Biochemist: A phenylalanine on one of the target's helices has several binder side chains gathered around its ring. The target is a DUF3846 domain-containing protein from Oscillospiraceae, possibly just one domain of it, and the binder is an 82-residue minibinder.

Target sequence: MRVLIVEPGQYPREADIDGSLDTLQHIVGGLIETLYPWEDRAVLICNDEGKLMGLPLNRSLEDYDIIAGTFFICGLGDEDFCSLTEAQMEHYKSKYRMPELFFKTPDGVKGKPCSPSVYRLFMGQPERQRSEAEHER

Starting binder: GKNKKKNAYLYMKKMKKRLKKLMEEYKDDLSDEILEKIDDIPNMGLDEMMKLLLKVAKTLKKKGYEIDFSKFFVNFDDDDEQ

Co-folded model of the target and the binder:
């Protein structure tokens, strides 16, 4: 099925994935959580324990939550997940195009959009920040 | 409680002090244009602080310094230093 994968510090990317639980869990790096934040027939799938695991904060979810770690968006069929339509794909690519950096403010944690190069300058390459955990100390 | 807002305000104030301290530590490597903004830091909004931090980070990285800038941003609880 065609989905939109959103990784910290990167532009979103389209991907073809199988719908197996193992694949979904591999993408998010753990047990999945399913969210239905929109009136649209789409679902956001993220790591159930992403914040507890210390995964990097990824994107603001609307105005009320922040997703940690890689997530993806797929379509919601009658009984199962399905491909995003072309219109949905373009909509969510635009919606989550820009990486975010997060600040603690008196009004809560706030994300600020930035390019991937700016993100990398401050945070490093997302997939290299946790490589085998040798150099984080 | 309202302690969350007070703690967030103190967090922002600490971030501004950290930026000022970094700029003073590397003052010989920063342009006068960058350094003249030090006195403005207390009154900066988030966007202004981000732009200044970006200029400082680019300058110091180009000069070969390895500085951990991730401490200027929220990650989940890892960044708590005592």
């Amino acid at each position: 099925m065609r989905v939109l994968i959103v990784e910290p510090g990167q532009y979103p990317r389209e991907a073809d994935i199988d719908g197996s639980l193992d694949t979904l869990q591999h993408i998010v790096g753990g047990l999945i959580e399913t969210l239905y934040p929109w009136e649209d027939r789409a679902v956001l799938i993220c790591n159930d324990e992403g914040k507890l695991m210390g995964l990097p904060l990824n994107r603001s979810l609307e105005d009320y939550d922040i997703i940690a770690g890689t997530f993806f968006i797929c379509g919601l069929g009658d009984e199962d997940f399905c491909s995003l339509t072309e219109a949905q794909m373009e909509h969510y690519k635009s919606k989550y195009r820009m990486p975010e950096l997060f600040f603690k403010t008196p009004d809560g944690v706030k994300g600020k959009p930035c390019s991937p190069s700016v993100y990398r300058l401050f945070m490093g390459q997302p997939e290299r920040q946790r490589s085998e955990a040798e150099h984080e100390r | 409680g309202k302690n969350k807002k007070k703690n967030a305000y103190l967090y922002m104030k600490k971030m501004k002090k950290r930026l000022k301290k970094l700029m003073e530590e590397y003052k010989d490597d920063l342009s006068d244009e960058i350094l003249e903004k030090i006195d403005d830091i207390p009154n900066m909004g988030l966007d202004e602080m981000m732009k200044l931090l970006l200029k400082v980070a680019k300058t110091l990285k180009k000069k070969g310094y390895e500085i951990d800038f991730s401490k200027f941003f929220v990650n989940f609880d890892d960044d708590d230093e005592q």

How do they fit together?

Structural biologist: All the structures and outcomes here are computed predictions, not measurements. That ring is the target's Phe122, met by the binder's third helix and the loop after it. The same helix reaches the target's Phe103 and Lys112, while the first helix lies along target residues 104 to 106. Each round alters the parent, meaning the top-ranked binder up to that point.

Biochemist: What does the first substitution, phenylalanine 69 to methionine, do?

Structural biologist: It ranks lower, so the starting binder remains the parent. Phe69, in the binder's loop, rests against the target's Phe122. With methionine, the complex cannot be placed reliably. A flexible chain may be a poor replacement for a flat ring meeting another ring.

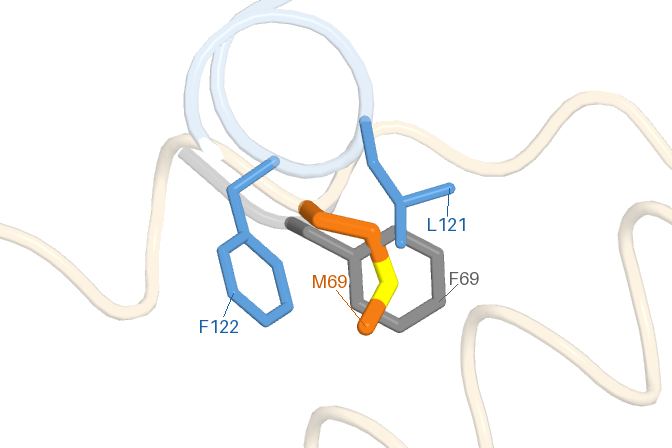
Phenylalanine 69 to methionine near Leu121 and Phe122, with the old side chain gray, the new one orange and target residues blue. The close-ups each come from a single predicted structure, whose polar contacts are dashed; the description keeps to bonds found in a majority of the models.

Biochemist: And alanine 57 to leucine, in the third helix?

Structural biologist: That ranks far worse and is dropped. Ala57 sits against the target's Leu121 and Phe122, and leucine leaves the binding arrangement uncertain. I infer that the helix comes too close here to admit much more than a methyl group.

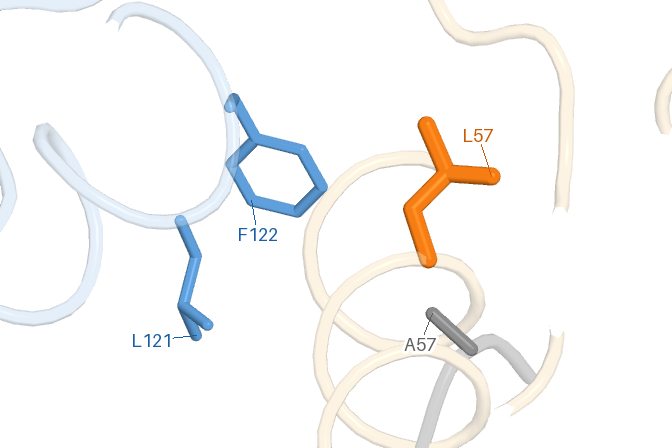
Alanine 57 to leucine beside the target's Leu121 and Phe122.

Biochemist: Next come two together, phenylalanine 73 to methionine and phenylalanine 76 to tyrosine.

Structural biologist: The pair is predicted to be harmful, and neither stays. In the binder's loop, Phe73 nestles among the target's Leu101, Phe103, Phe122 and Met123, while Phe76 meets its Lys51 and Gly54. No dependable model of the complex emerges afterwards. Losing a ring from that oily cluster could matter, but the two effects cannot be separated.

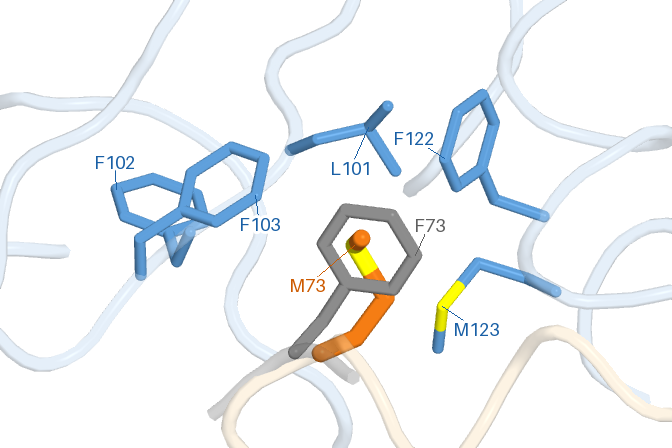
Phenylalanine 73 to methionine among the target's Leu101, Phe103, Phe122 and Met123.

Biochemist: What about phenylalanine 69 to tyrosine?

Structural biologist: The modelled interface improves, and this becomes the parent. Tyr69 lies against the target's Phe122 just as phenylalanine does. Unlike methionine, it preserves the aromatic ring, though no new contact explains the advantage of its hydroxyl.

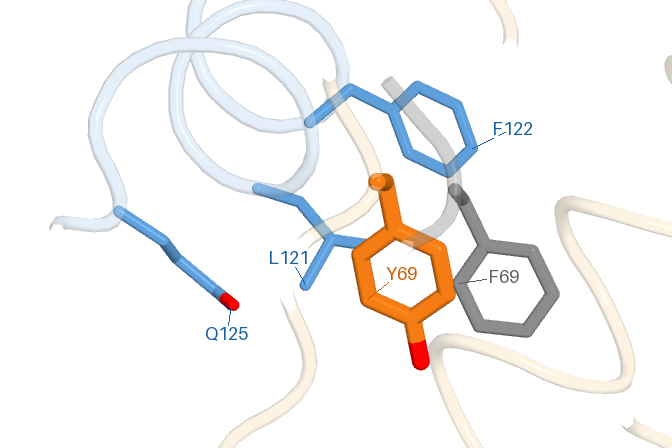
Phenylalanine 69 to tyrosine near the target's Leu121, Phe122 and Gln125.

Biochemist: How does alanine 57 to tyrosine fare?

Structural biologist: Much lower in the ranking, so alanine stays. Its close fit against the target's Leu121 and Phe122 gives way to an uncertain placement. An aromatic side chain does no more to preserve the fit than leucine, which again suggests a shortage of room.

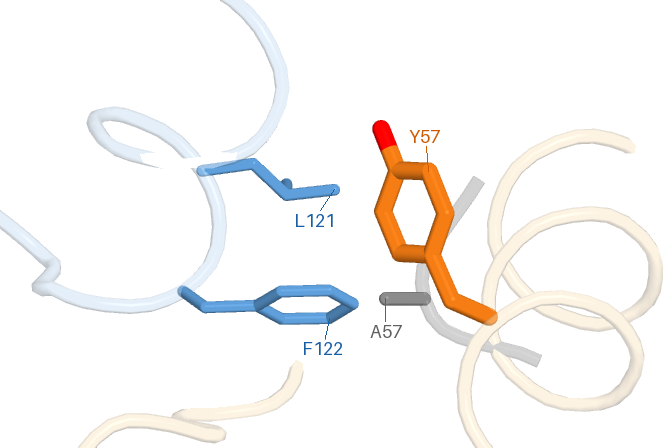
Alanine 57 to tyrosine beside the target's Leu121 and Phe122.

Biochemist: A turn earlier in that helix, leucine 54 to valine?

Structural biologist: The modelled interaction gets stronger, and Val54 is carried forward. It keeps leucine's contacts with the target's Val118 and Phe122, and the binder's Met50 now reaches the target's Lys112. Perhaps the shorter hydrophobic side chain lets the helix settle more comfortably.

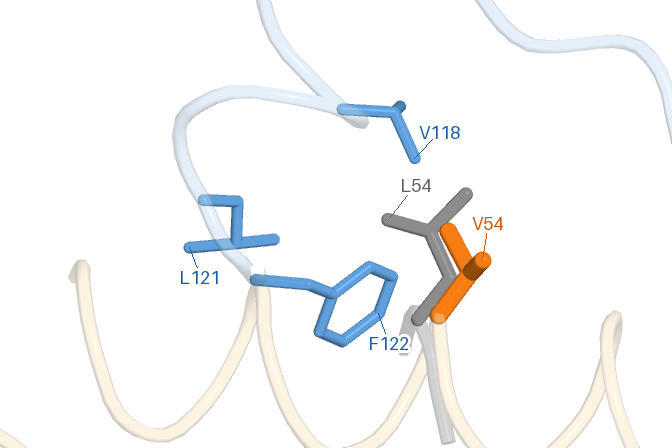
Leucine 54 to valine facing the target's Val118, Leu121 and Phe122.

Biochemist: Near the start of the helix, what comes of leucine 46 to tryptophan?

Structural biologist: The modelled interface deteriorates sharply, and the parent stands. Leu46 touches the target's Phe103 and Lys112. Tryptophan keeps Phe103 but trades Lys112 for Thr105. Meanwhile the binder's Met12 loses Thr105, and its Met15 and Met50 lose Phe103. The broad ring seems to crowd out its neighbours.

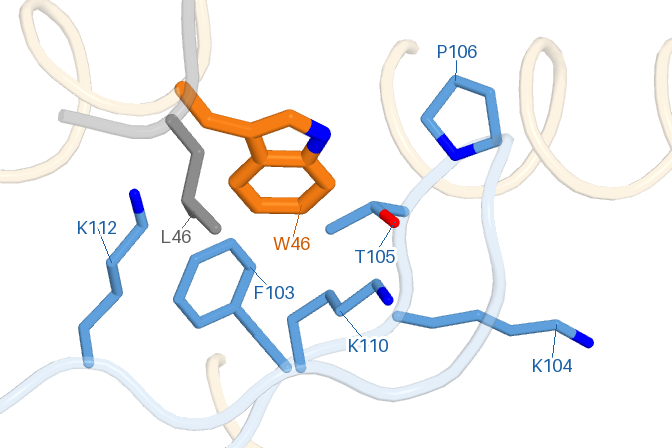
Leucine 46 to tryptophan near the target's Phe103, Thr105 and Lys112.

Biochemist: Then alanine 57 to isoleucine, with tyrosine 65 to lysine?

Structural biologist: Together they rank far worse and are discarded. Ala57 faces the target's Leu121 and Phe122, whereas the binder's loop residue Tyr65 has no consistent partner on the target. The altered binder cannot be positioned with confidence. Crowding at 57 would fit the earlier rounds, although the lysine may contribute.

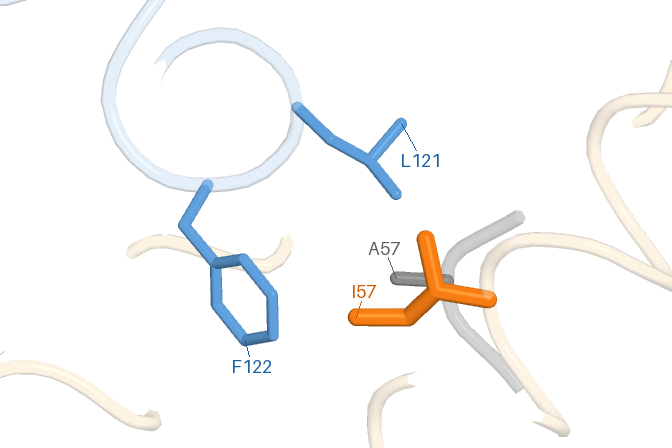
Alanine 57 to isoleucine beside the target's Leu121 and Phe122.

Biochemist: What happens with lysine 61 to proline?

Structural biologist: The modelled interaction gets weaker, so Lys61 remains. It leans on the target's Leu121 from the third helix, a contact proline does not maintain. The binder's Ser70 gains a backbone hydrogen bond to the target's Phe122, but its Met12 and Met50 lose Thr105 and Lys112, respectively. Proline lacks lysine's reach and may also distort the helix.

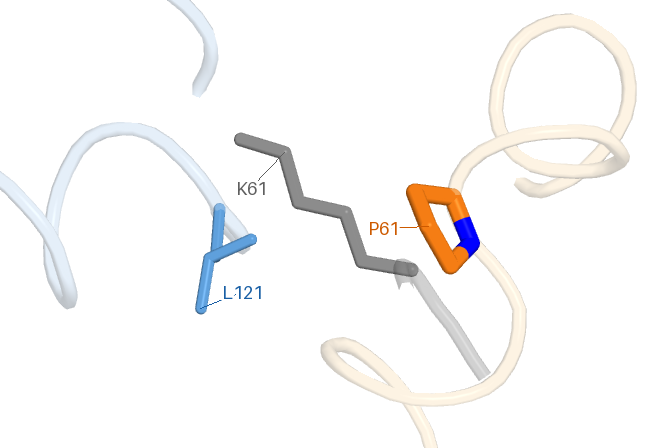
Lysine 61 to proline beside the target's Leu121.

Biochemist: And tyrosine 69 to phenylalanine, restoring the original residue?

Structural biologist: It ranks worse, and tyrosine is retained. Either ring meets the target's Phe122. The binder's Met50 gains Phe122 but loses Lys112, and its Ala8 loses the target's Pro106. So the preference for tyrosine holds with Val54 present, still without an evident local cause.

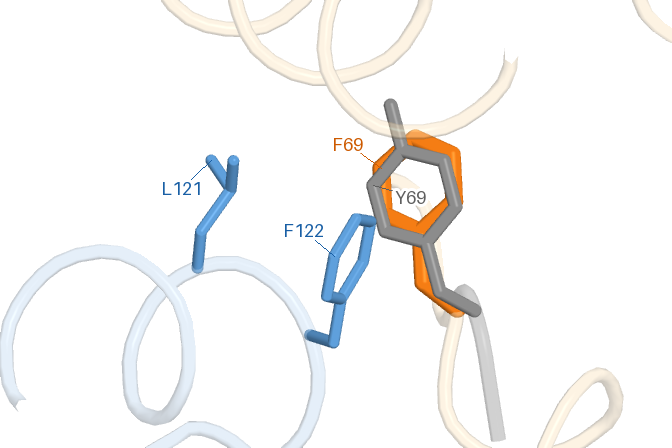
Tyrosine 69 to phenylalanine near the target's Leu121 and Phe122.

Biochemist: How about leucine 46 to phenylalanine?

Structural biologist: This substitution is predicted to be very harmful and is set aside. The ring touches the target's Phe103 and Lys112, as leucine does, but the binder's Met50 loses Lys112. That small difference hardly explains so large a drop. Taken with tryptophan, it suggests that rigid rings fit poorly here.

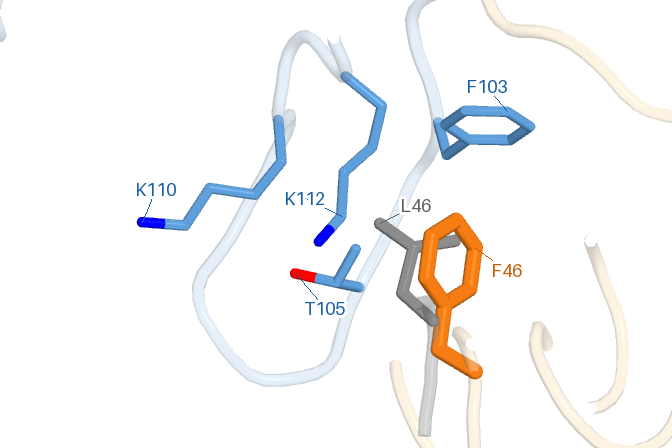
Leucine 46 to phenylalanine near the target's Phe103 and Lys112.

Biochemist: In the loop after the third helix, glycine 64 to glutamate?

Structural biologist: It ranks far lower, so glycine stays. Neither residue keeps in touch with the target, yet the binder shifts. Its Leu46 gains the target's Lys110 and its Met50 gains Leu101, while its Met12, Ala57 and Val74 lose Thr105, Leu121 and Lys104, respectively. Glycine allows backbone angles that other residues resist, and the turn out of the helix may need them.

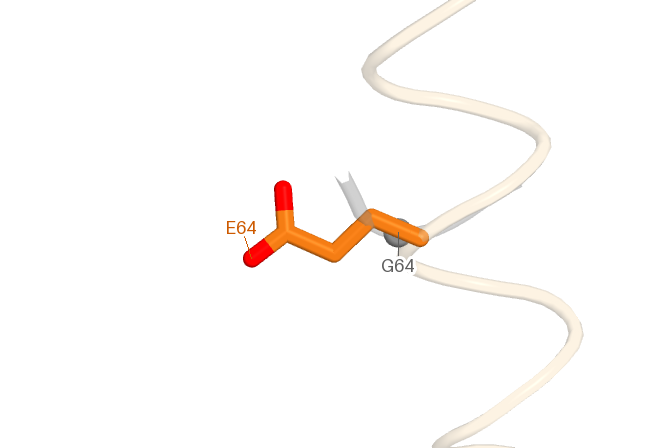
Glycine 64 to glutamate, with the old binder overlaid on the new pose and no target residue near enough to draw.

Biochemist: What of isoleucine 41 to valine, together with methionine 49 to phenylalanine?

Structural biologist: The pair ranks higher, and both enter the parent. Position 41, in the binder's second helix, makes no lasting target contact either way. Met49, in the third, has none in the outgoing parent, but Phe49 reaches the target's Phe103. The binder's Phe76 loses the target's Lys51. The new meeting of rings is a plausible benefit, though neither substitution is tested alone.

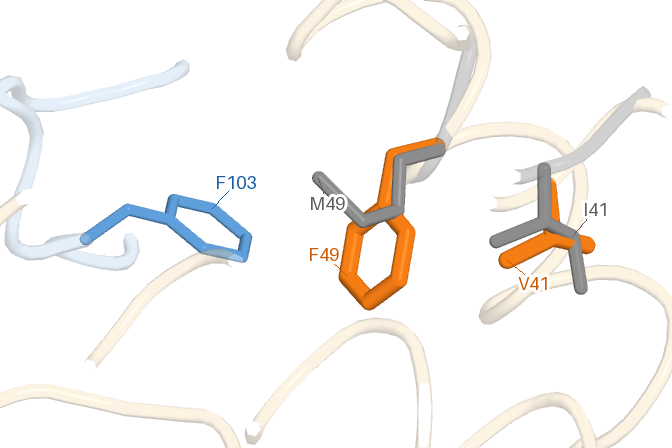
Methionine 49 to phenylalanine and isoleucine 41 to valine, shown with the target's Phe103.

Biochemist: Now leucine 46 to isoleucine, plus phenylalanine 73 to methionine?

Structural biologist: The modelled interaction gets much weaker, and both are dropped. Ile46 keeps the target's Phe103 and Lys112 and adds Thr105. Met73 keeps its Leu101, Phe103 and Phe122 and adds Met123, and the binder's Tyr69 gains Leu121. However, the binder's Phe49, Met12 and Val74 lose the target's Phe103, Pro106 and Leu57, respectively. Added contacts need not mean a better fit, and either substitution could be responsible.

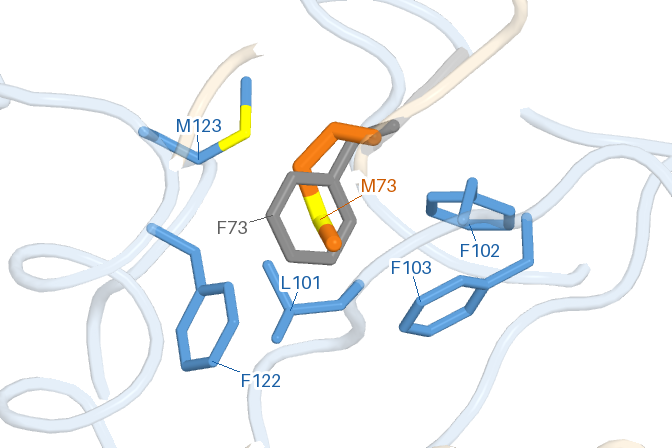
Phenylalanine 73 to methionine among the target's Leu101, Phe103, Phe122 and Met123.

Biochemist: Does serine 70 to threonine change anything?

Structural biologist: It is predicted to be harmless, ranking about level, and the parent keeps serine. This loop residue only grazes the target's Phe122, and threonine brushes both Phe122 and Met123. The extra methyl apparently has little to press against.

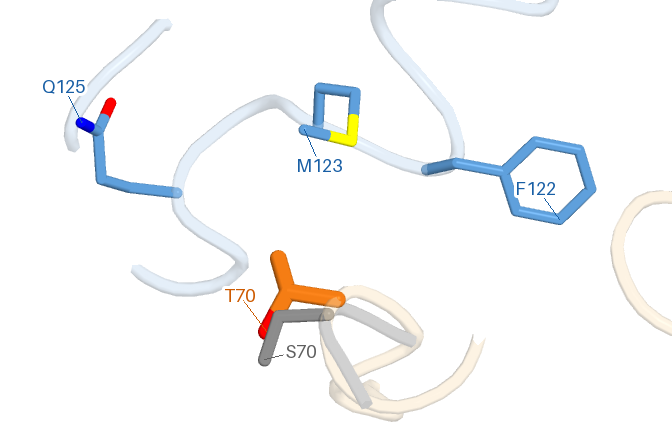
Serine 70 to threonine near the target's Phe122, Met123 and Gln125.

Biochemist: Over in the first helix, methionine 12 to lysine?

Structural biologist: The modelled interface deteriorates badly, so methionine stays. Met12 lies against the target's Thr105 and Pro106. Lysine only skims Pro106, and the binder's Tyr9 loses that proline too. The side chains are similar in length, but a charged tip probably prefers water to this snug contact.

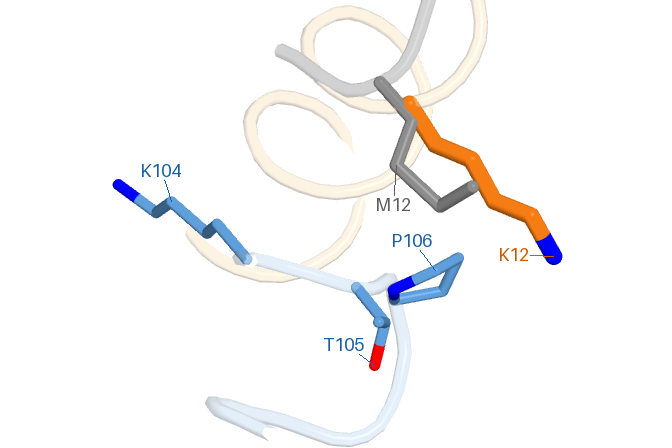
Methionine 12 to lysine beside the target's Lys104, Thr105 and Pro106.

Biochemist: And methionine 50 to phenylalanine, with asparagine 75 to leucine?

Structural biologist: That combination ranks better and becomes the parent. Met50, in the third helix, touches the target's Phe103 and Lys112, and Phe50 adds Leu101, Cys114 and Phe122. In the loop, Asn75 has no regular partner, whereas Leu75 meets the target's Met123 and forms a backbone hydrogen bond with its Leu57. The binder's Phe76 also gains the target's Leu55 and Pro56, and its Asp77 gains Lys51. Both substitutions plausibly cover more hydrophobic surface, so neither can take sole credit.

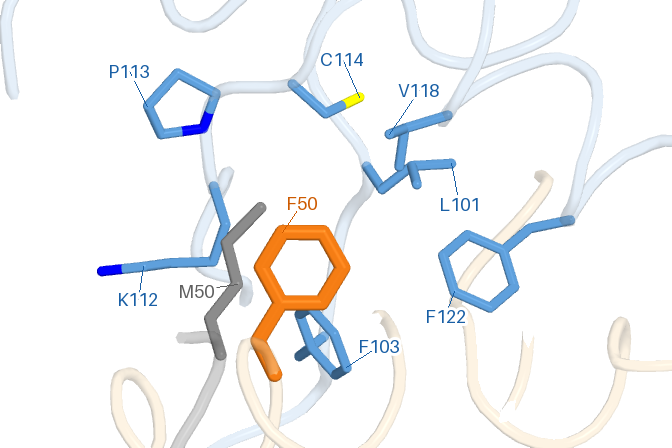
Methionine 50 to phenylalanine among the target's Leu101, Phe103, Lys112, Cys114 and Phe122.

Biochemist: What does tyrosine 11 to alanine do?

Structural biologist: The ranking is essentially unchanged, and the parent keeps Tyr11. Alanine still touches the target's Lys104 from the first helix, although the binder's Ala8 loses Thr105 and Pro106. The ring appears to contribute little.

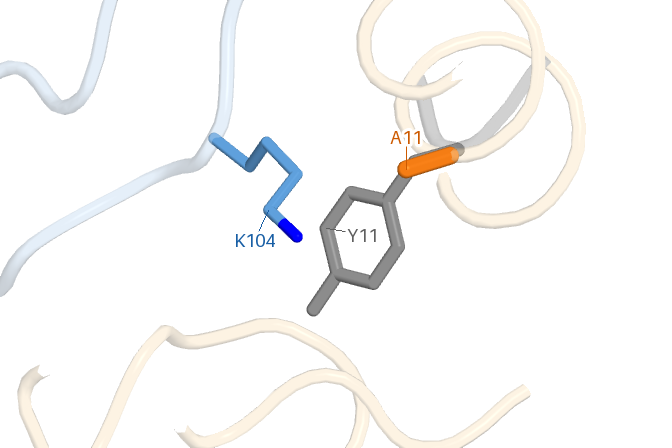
Tyrosine 11 to alanine beside the target's Lys104.

Biochemist: Which design comes out on top overall?

Structural biologist: The one carrying Val41, Phe49, Phe50, Val54, Tyr69 and Leu75. It ranks far better than the start, and its interface is predicted with confidence.

Final binder: GKNKKKNAYLYMKKMKKRLKKLMEEYKDDLSDEILEKIDDVPNMGLDEFFKLLVKVAKTLKKKGYEIDYSKFFVLFDDDDEQ

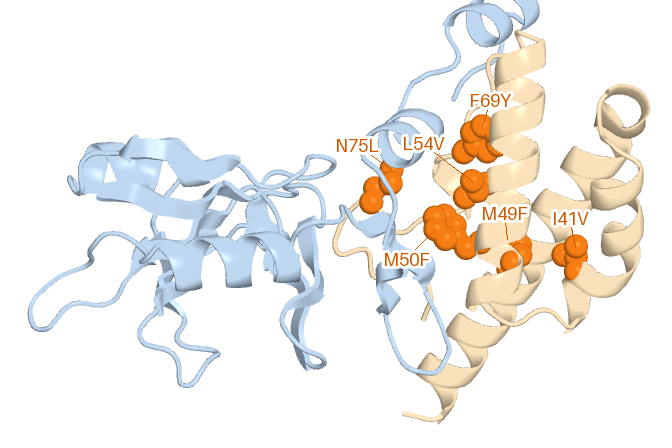
The final complex, with the target pale blue, the binder pale orange and side chains that differ from the start as orange spheres.

Biochemist: So what does this target want from a binder?

Structural biologist: The predictions favor hydrophobic cover for the target's Phe103 and Phe122. The binder supplies it with phenylalanines at 49, 50 and 73, though their support comes from paired substitutions, and with tyrosine at 69. Facing the target's helix, valine is preferred to leucine at 54, tiny alanine suits 57, and Lys61 reaches Leu121. Leu46 and the uncharged Met12 suit the target's surface around Phe103 and Thr105. In the final model, the binder's Asp47 forms a salt bridge with the target's Lys112, and its Val74 and Leu75 make backbone hydrogen bonds to the target's Phe102 and Leu57.

Binder positions 11 and 70 tolerate the changes tried. The predictions argue against bulk at 57, aromatic rings at 46, lysine at 12, proline at 61, methionine at 69, and glutamate in place of Gly64, even though that glycine sits off the interface.